# Designing an antibody against a fungal carrier domain

The binder covers a mostly helical surface, mixing nonpolar and charged side chains, and an adjoining loop on the carrier domain of Candida glabrata L-2-aminoadipate reductase large subunit. All structures and binding changes here are computed predictions, not observations.

Target: SEFNQQEREIRDLWLECLPTKPTSISPEDSFFDLGGHSILATKMIFTVKKQLNVELPLGTIFKYPTIKAFAAEVSRLK

Starting antibody Fv: VH: QVQLQQSGPDVVRPGVSVKISCKGSGYILNKNFIHWVKQSHAKSLEWIGVISAELDFIKYNQKFKGKAAITVDKSSSTAYLELARLTSEDSAIYYCASTSDQPYIDYWGQGTSVTVSS VL: DIVLTQSPATLSVTPGDSVSLSCRASQTVRNYLHWYQQKSHESPRLLIKYASTLESGIPSRFSGSGSGTDFTLSINSVETEDFGMYFCQQGLELPLTFGAGTKLELK

Here is the predicted structure of the unmutated complex.
């Protein structure tokens, strides 16, 4: 699957936060399968607020854990 | 080796507040996540919350909202835990602890004993 | 909150014995399960991170295994300095939570 614009923005933010860079990444990949966890989720939610000006509760990443789902929720709240 | 140095033990009466200090290096206080952990009777450990001075955010365990206040003074490289309206249930050892952005804790302060006596 | 249940509550052993400590999570924590040792009158010390990765400076007689909900800390040939409390901790979700601990004591 190809990334849309919002998904590309989210992908890039996740890659900055994740401990290792995966060799491939898709919109269906889960934050938690890519090495994400509670502290990185907190850091990522803050980064989204700071860089994309969208305030999200921490629970958002648990409810919408894929790049695709998370990006859709960010788009909905813009 | 970077160390976290906590303030000494407090014995206080019910209803007052205490403020526990945790001094570390400027790097630790500016770059790491600083956690606070309560260890009460039966050796149980409870996470109170975390602060990041770099990212300017704080997150509390909901159980401790209204009881605990976590702050950092960057100029003195010191983190603080303030506990309000103390009761006997607040008697415990309180730890500050740090890690980078990892889901585990590398470094623990020596602990600060708080005893609430009637 | 994710509840971690440690068993047994106490292990009484003789130095040289090999032991296993259990930690079970109320829901999956993937591999975000970490182990700490706390000796009497000391702060906790990280032993194992990510279920099985030994922290630098920790003796190789310690090992960890498991994923999901069931985790084990193993000590091969217990030494006298190993007596104390052992806690598991999950890092998948906030609040971070700890097990109630297993006390390792001299028989």
């Amino acid at each position: 699957s190809e990334f849309n614009q919002q998904e590309r923005e989210i992908r890039d933010l996740w890659l900055e936060c994740l401990p290792t860079k995966p060799t491939s990444i898709s919109p269906e990949d889960s934050f938690f399968d890519l090495g994400g966890h509670s502290i990185l989720a907190t850091k990522m939610i803050f980064t989204v607020k700071k860089q994309l000006n969208v305030e999200l509760p921490l629970g958002t990443i648990f409810k919408y854990p894929t790049i695709k789902a998370f990006a859709a929720e960010v788009s909905r709240l813009k | 080796q970077v160390q976290l140095q906590q303030s000494g033990p407090d014995v206080v009466r019910p209803g007052v507040s205490v403020k526990i200090s945790c001094k570390g290096s400027g790097y630790i206080l500016n770059k790491n996540f600083i956690h606070w952990v309560k260890q009460s009777h039966a050796k149980s450990l409870e996470w109170i919350g975390v602060i990041s001075a770099e990212l300017d955010f704080i997150k509390y365990n909901q159980k401790f909202k209204g009881k605990a206040a976590i702050t950092v003074d960057k100029s003195s490289s010191t983190a603080y835990l303030e506990l309000a309206r103390l009761t006997s249930e607040d008697s415990a050892i309180y730890y500050c602890a740090s890690t980078s952005d990892q889901p585990y804790i590398d470094y623990w302060g020596q602990g600060t004993s708080v005893t609430v006596s009637s | 909150d994710i509840v971690l249940t440690q068993s047994p509550a106490t292990l009484s052993v003789t130095p040289g014995d090999s032991v296993s400590l259990s930690c079970r999570a109320s829901q999956t924590v993937r591999n975000y399960l970490h182990w700490y040792q706390q000796k009497s009158h000391e702060s906790p010390r990280l032993l194992i991170k990510y279920a099985s990765t030994l922290e630098s400076g920790i003796p190789s007689r310690f090992s960890g295994s498991g994923s999901g909900t069931d985790f084990t800390l193993s000590i091969n040939s217990v030494e006298t300095e190993d007596f104390g409390m052992y806690f598991c901790q999950q890092g998948l979700e906030l609040p971070l939570t700890f097990g109630a601990g297993t006390k390792l004591e001299l028989k």

Residues are numbered sequentially along each chain. Antibody residues are marked heavy or light; the others belong to the target. Each step is compared with the current lead, initially the starting design.

## Step 1

What does heavy K59F + light G91Y do to binding?

Result: It weakens predicted binding. Heavy Lys59 in CDR-H2 only grazes Leu58, while the backbone of light Gly91 in CDR-L3 hydrogen-bonds to Ser38. With both aromatic replacements, the model cannot place the antibody reliably, and either could be responsible.

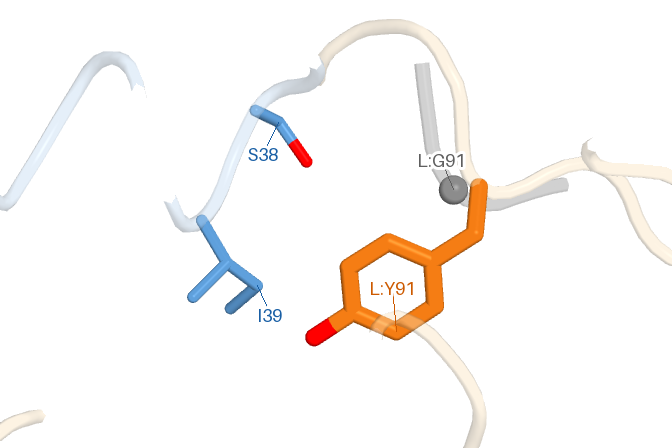
Light G91Y near Ser38 and Ile39, with the old side chain gray, the new orange and the target blue. These views use one predicted model apiece and draw its polar contacts as dashes; a bond that most other predictions lack is treated as absent in the text.

## Step 2

Should we worry about heavy P103H?

Result: Yes, binding is predicted to worsen sharply. Heavy Pro103 in CDR-H3 rests against His37, whereas the variant has no dependable pose. Proline's compact, rigid ring may shape the loop in a way histidine cannot.

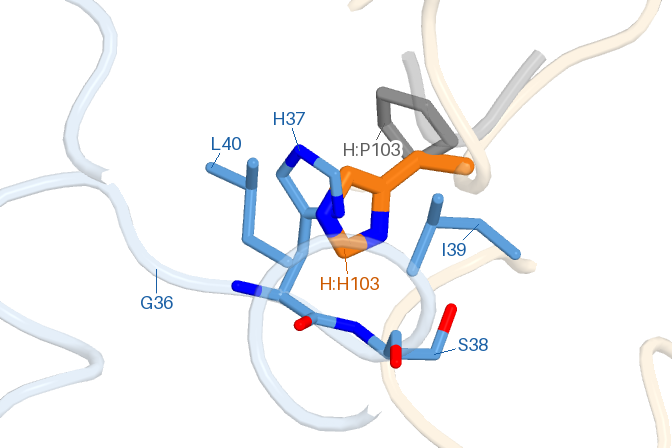
Heavy P103H, overlaid on the earlier pose, beside target residues Gly36 through Leu40.

## Step 3

How does light Y32F + light E93Q look?

Result: Unremarkable, with predicted binding about unchanged. In CDR-L1, light Phe32 keeps tyrosine's packing on Gly36 and His37 but loses its hydrogen bond to the Gly36 backbone. Light Gln93 meets Phe62 as glutamate did. Neither hydroxyl nor charge seems essential, and the lead stays.

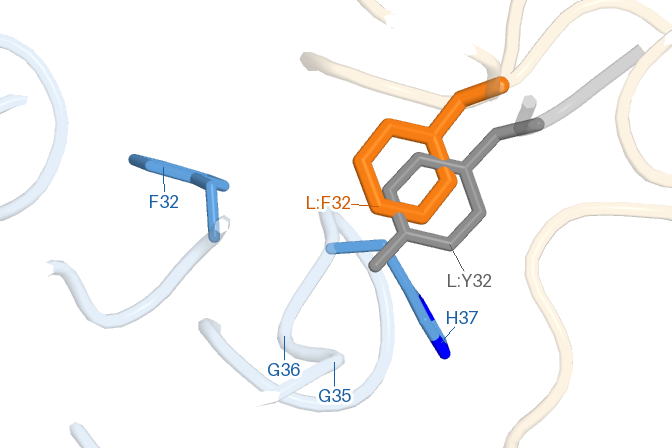
Light Y32F beside the target's Phe32, Gly35, Gly36 and His37.

## Step 4

What does light G91E + light L92Y do?

Result: Computed binding weakens. Both original residues hydrogen-bond to Ser38 through their backbones, and light Leu92 also touches the target's Phe32. The variant's pose is uncertain; larger side chains may obstruct this close backbone approach.

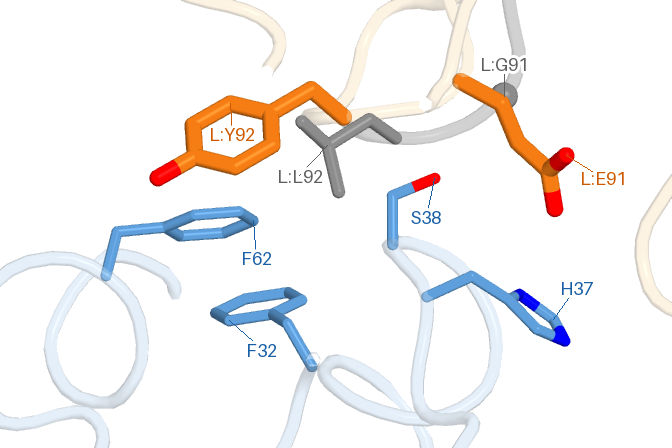
Light G91E + light L92Y near the target's Phe32, His37, Ser38 and Phe62.

## Step 5

Is heavy D101E cause for concern?

Result: No, it seems to leave predicted binding alone. Like aspartate, glutamate at this CDR-H3 position forms a backbone hydrogen bond to His37, touches Leu40 and makes a salt bridge with Lys43. Its added packing on Lys43 brings no clear benefit, so aspartate stays.

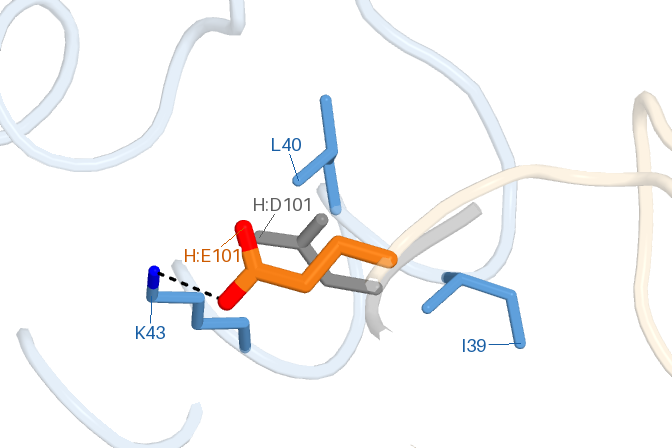
Heavy D101E beside Ile39, Leu40 and Lys43.

## Step 6

How does light G91Y look on its own?

Result: Poor; modelled binding deteriorates. Glycine's hydrogen bonds to Ser38 give way to an unresolved pose. This mutation could therefore account for the loss in step 1, probably because there is little room for a side chain.

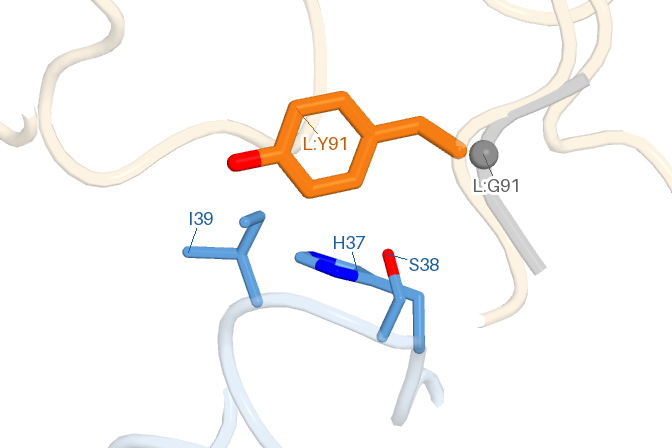
Light G91Y, overlaid on the earlier pose, near His37, Ser38 and Ile39.

## Step 7

What does heavy D101A do?

Result: It lowers predicted affinity. Alanine cannot form aspartate's salt bridge with Lys43 and offers less surface to Leu40. With no trustworthy pose, lost charge and lost packing cannot be told apart.

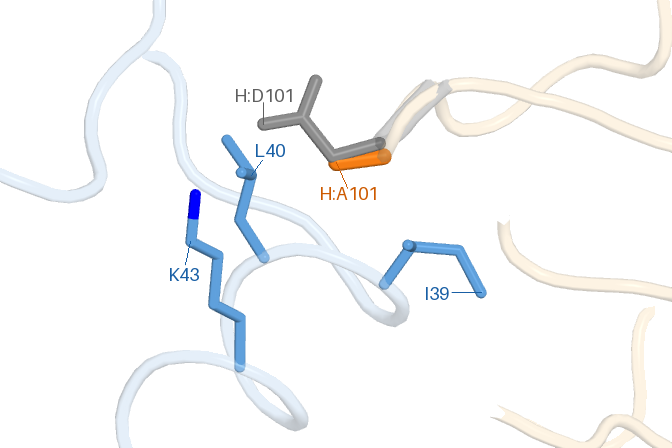
Heavy D101A near Ile39, Leu40 and Lys43.

## Step 8

Might light E93Q + light L94F damage binding?

Result: No, the pair is expected to enhance it, and becomes the current lead. Light Gln93 stays against Phe62. Light Phe94 keeps leucine's contacts with Ser38 and Leu58 and also reaches Ile39.

Elsewhere, heavy Phe33 gains Thr42 and Lys43, heavy Leu55 gains Thr42, and heavy Phe57 leaves Phe46. The larger ring plausibly fills a nonpolar patch better, though neither mutation is tested alone.

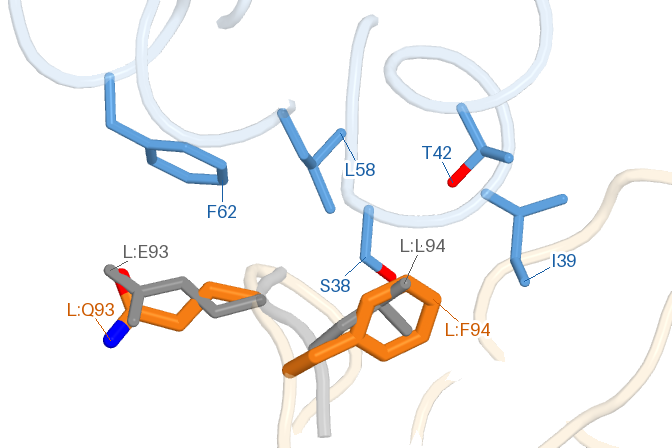
Light E93Q + light L94F among Ser38, Ile39, Thr42, Leu58 and Phe62.

## Step 9

How does heavy F33M + light R30L look?

Result: Poor; predicted binding declines. In CDR-H1, heavy Met33 retains Ile39 and Thr42 but loses phenylalanine's contact with Lys43. In CDR-L1, light Leu30 still touches the target's Phe32 but lacks arginine's salt bridge to Asp33. Either loss may matter.

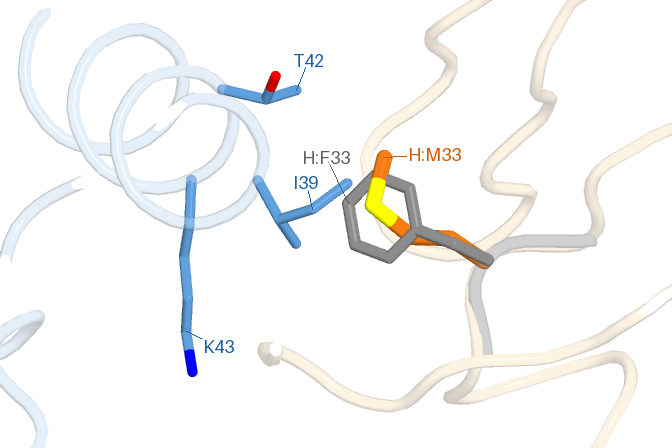
Heavy F33M beside Ile39, Thr42 and Lys43.

## Step 10

What does light R30E do?

Result: It weakens computed binding. Packing on the target's Phe32 survives, but the salt bridge is replaced by a negative charge close to Asp33. This single mutation suggests that the site prefers a positive partner.

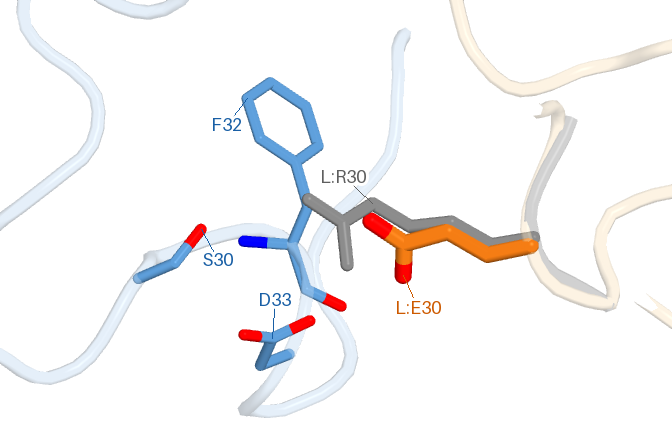
Light R30E near the target's Ser30, Phe32 and Asp33.

## Step 11

Should we worry about heavy D101W?

Result: No, predicted binding improves, making this the current lead. Tryptophan keeps the packing on Leu40 and Lys43 but gives up the salt bridge, while heavy Phe33 and heavy Leu55 lose touch with Lys43.

Its broad ring probably suits leucine and lysine's hydrocarbon stem. Taken with steps 5 and 7, this suggests that either an acid or a large nonpolar surface can serve, and alanine supplies neither.

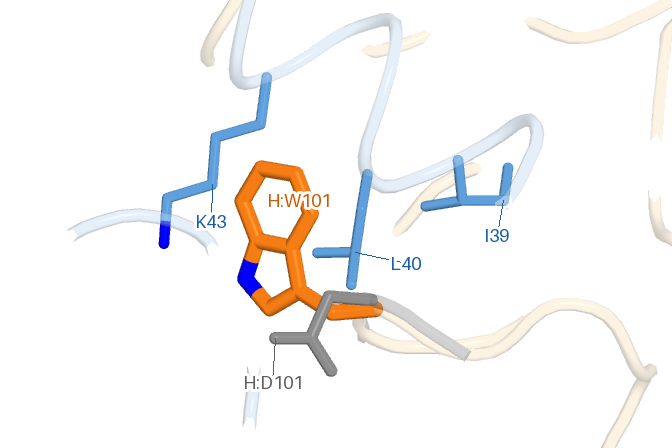
Heavy D101W beside Ile39, Leu40 and Lys43.

## Step 12

How does heavy Q102N + light Y32N look?

Result: Promising: modelled binding improves, and both mutations join the current lead. Heavy residue 102 only brushes His37 and Ile39, before and after. Light Tyr32 packs on Gly36 and His37 and hydrogen-bonds to the backbone of the target's Phe32, Gly35 and Gly36; asparagine merely skims His37.

Meanwhile, light Leu92 and light Phe94 gain backbone hydrogen bonds to Ser38. Smaller side chains may let CDR-L3 settle better, but the local contacts do not explain the gain.

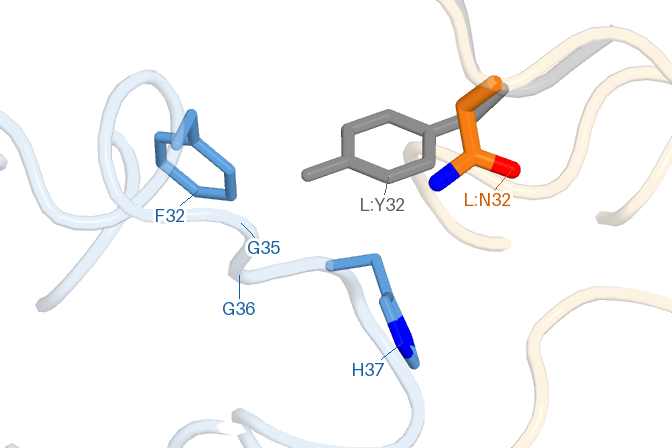
Light Y32N near the target's Phe32, Gly35, Gly36 and His37.

## Step 13

What does heavy N102Q + light Q93E do?

Result: Predicted binding weakens. Both mutations restore starting residues without changing their own contacts: heavy 102 grazes His37 and Ile39, and light 93 meets Phe62. However, the newly gained Ser38 hydrogen bonds disappear, suggesting an indirect effect of one or both.

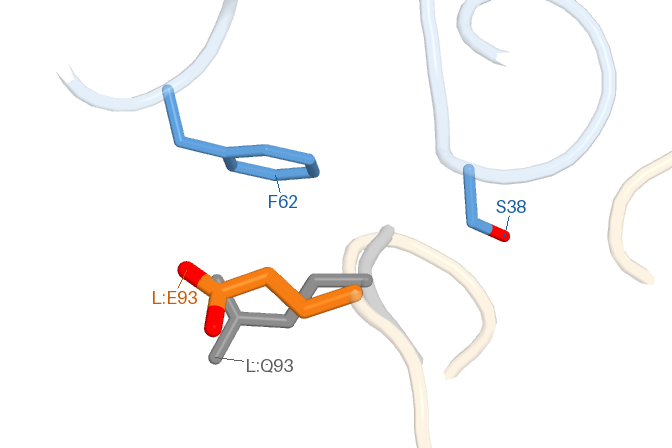
Light Q93E near Ser38 and Phe62.

## Step 14

Is heavy F57M + light R30S cause for concern?

Result: Yes, binding is predicted to worsen. In CDR-H2, heavy Met57 touches Thr42 as phenylalanine does. Light Ser30, however, loses arginine's hold on the target's Phe32 and Asp33, and the same Ser38 bonds vanish. This fits step 10, although methionine may contribute.

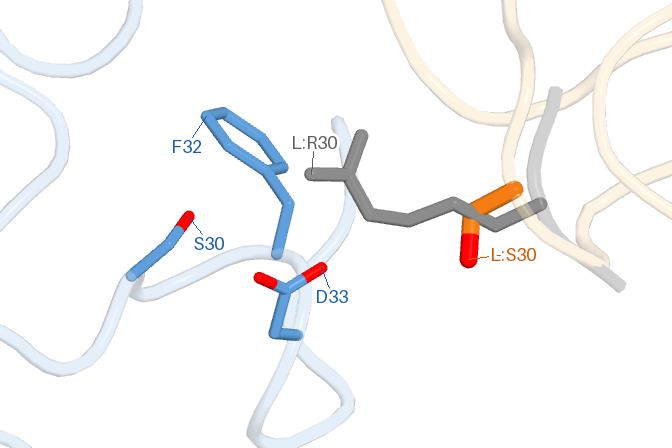
Light R30S near the target's Ser30, Phe32 and Asp33.

## Step 15

How does heavy P103R + light F94L look?

Result: Very poor; computed binding falls sharply. In the lead, heavy Pro103 meets His37, and light Phe94 covers Ser38, Ile39, Thr42 and Leu58. The variant has no reliable pose. Steps 2 and 8 suggest that losing either ring could hurt.

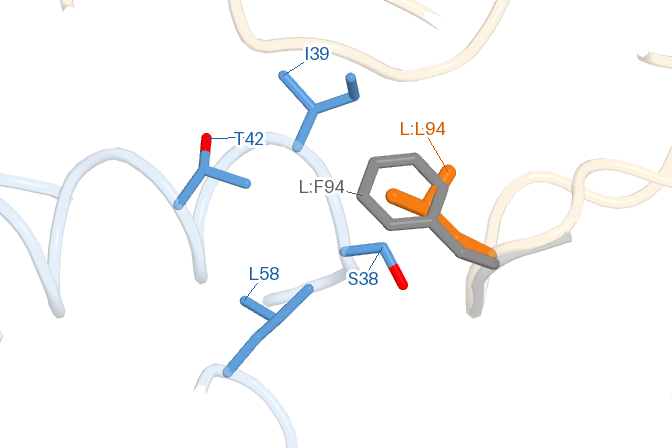
Light F94L, overlaid on the earlier pose, among Ser38, Ile39, Thr42 and Leu58.

## Step 16

What does light L92M + light L96F do?

Result: It strengthens predicted binding, and the pair is kept. Light Met92 preserves leucine's packing on the target's Phe32 and the backbone pairing with Ser38. Light Phe96 reaches Ile39, where leucine makes no lasting target contact.

Light Gly91 gains a backbone bond to Ser38, while light residues 92 and 94 lose their extra bonds to it and heavy Leu55 leaves Thr42. Better coverage of Ile39 is a plausible reason for the gain, though the mutations are not separated.

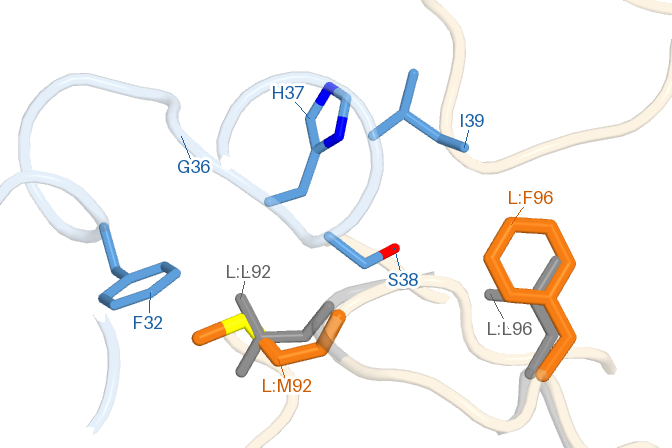
Light L92M + light L96F near the target's Phe32, Gly36, His37, Ser38 and Ile39.

## What this target wants

The best design is the lead from step 16, with a confidently modelled interface and far better predicted binding than the start. It carries heavy D101W + heavy Q102N + light Y32N + light L92M + light E93Q + light L94F + light L96F.

Final design: VH: QVQLQQSGPDVVRPGVSVKISCKGSGYILNKNFIHWVKQSHAKSLEWIGVISAELDFIKYNQKFKGKAAITVDKSSSTAYLELARLTSEDSAIYYCASTSWNPYIDYWGQGTSVTVSS VL: DIVLTQSPATLSVTPGDSVSLSCRASQTVRNNLHWYQQKSHESPRLLIKYASTLESGIPSRFSGSGSGTDFTLSINSVETEDFGMYFCQQGMQFPFTFGAGTKLELK

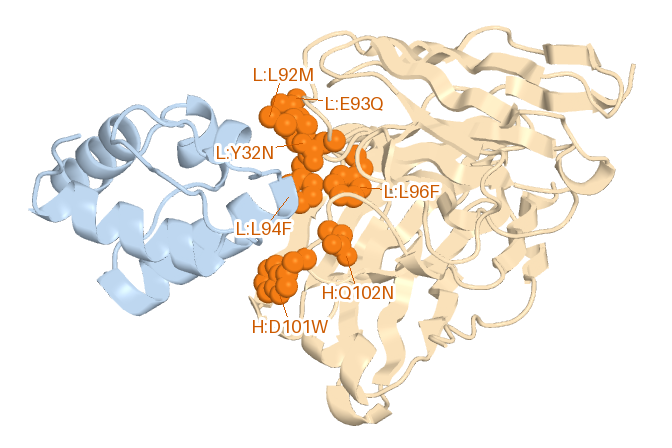
The final complex, with the target pale blue, the binder pale orange and the changed side chains as orange spheres.

The predictions favor aromatic coverage of Ile39 by heavy Trp101, heavy Phe33, light Phe94 and light Phe96, with heavy Leu55 and heavy Phe57 extending the nonpolar contact toward Phe46. They favor glycine at light 91 and flexible, nonpolar methionine at light 92 for backbone pairing with Ser38, proline at heavy 103 against His37, and positively charged arginine at light 30 opposite Asp33. Asparagine at heavy 102 and light 32 and glutamine at light 93 are supported only in combination.

They disfavor bulk at light 91, replacing heavy Pro103, shrinking heavy 101 to alanine, and a negative charge facing Asp33.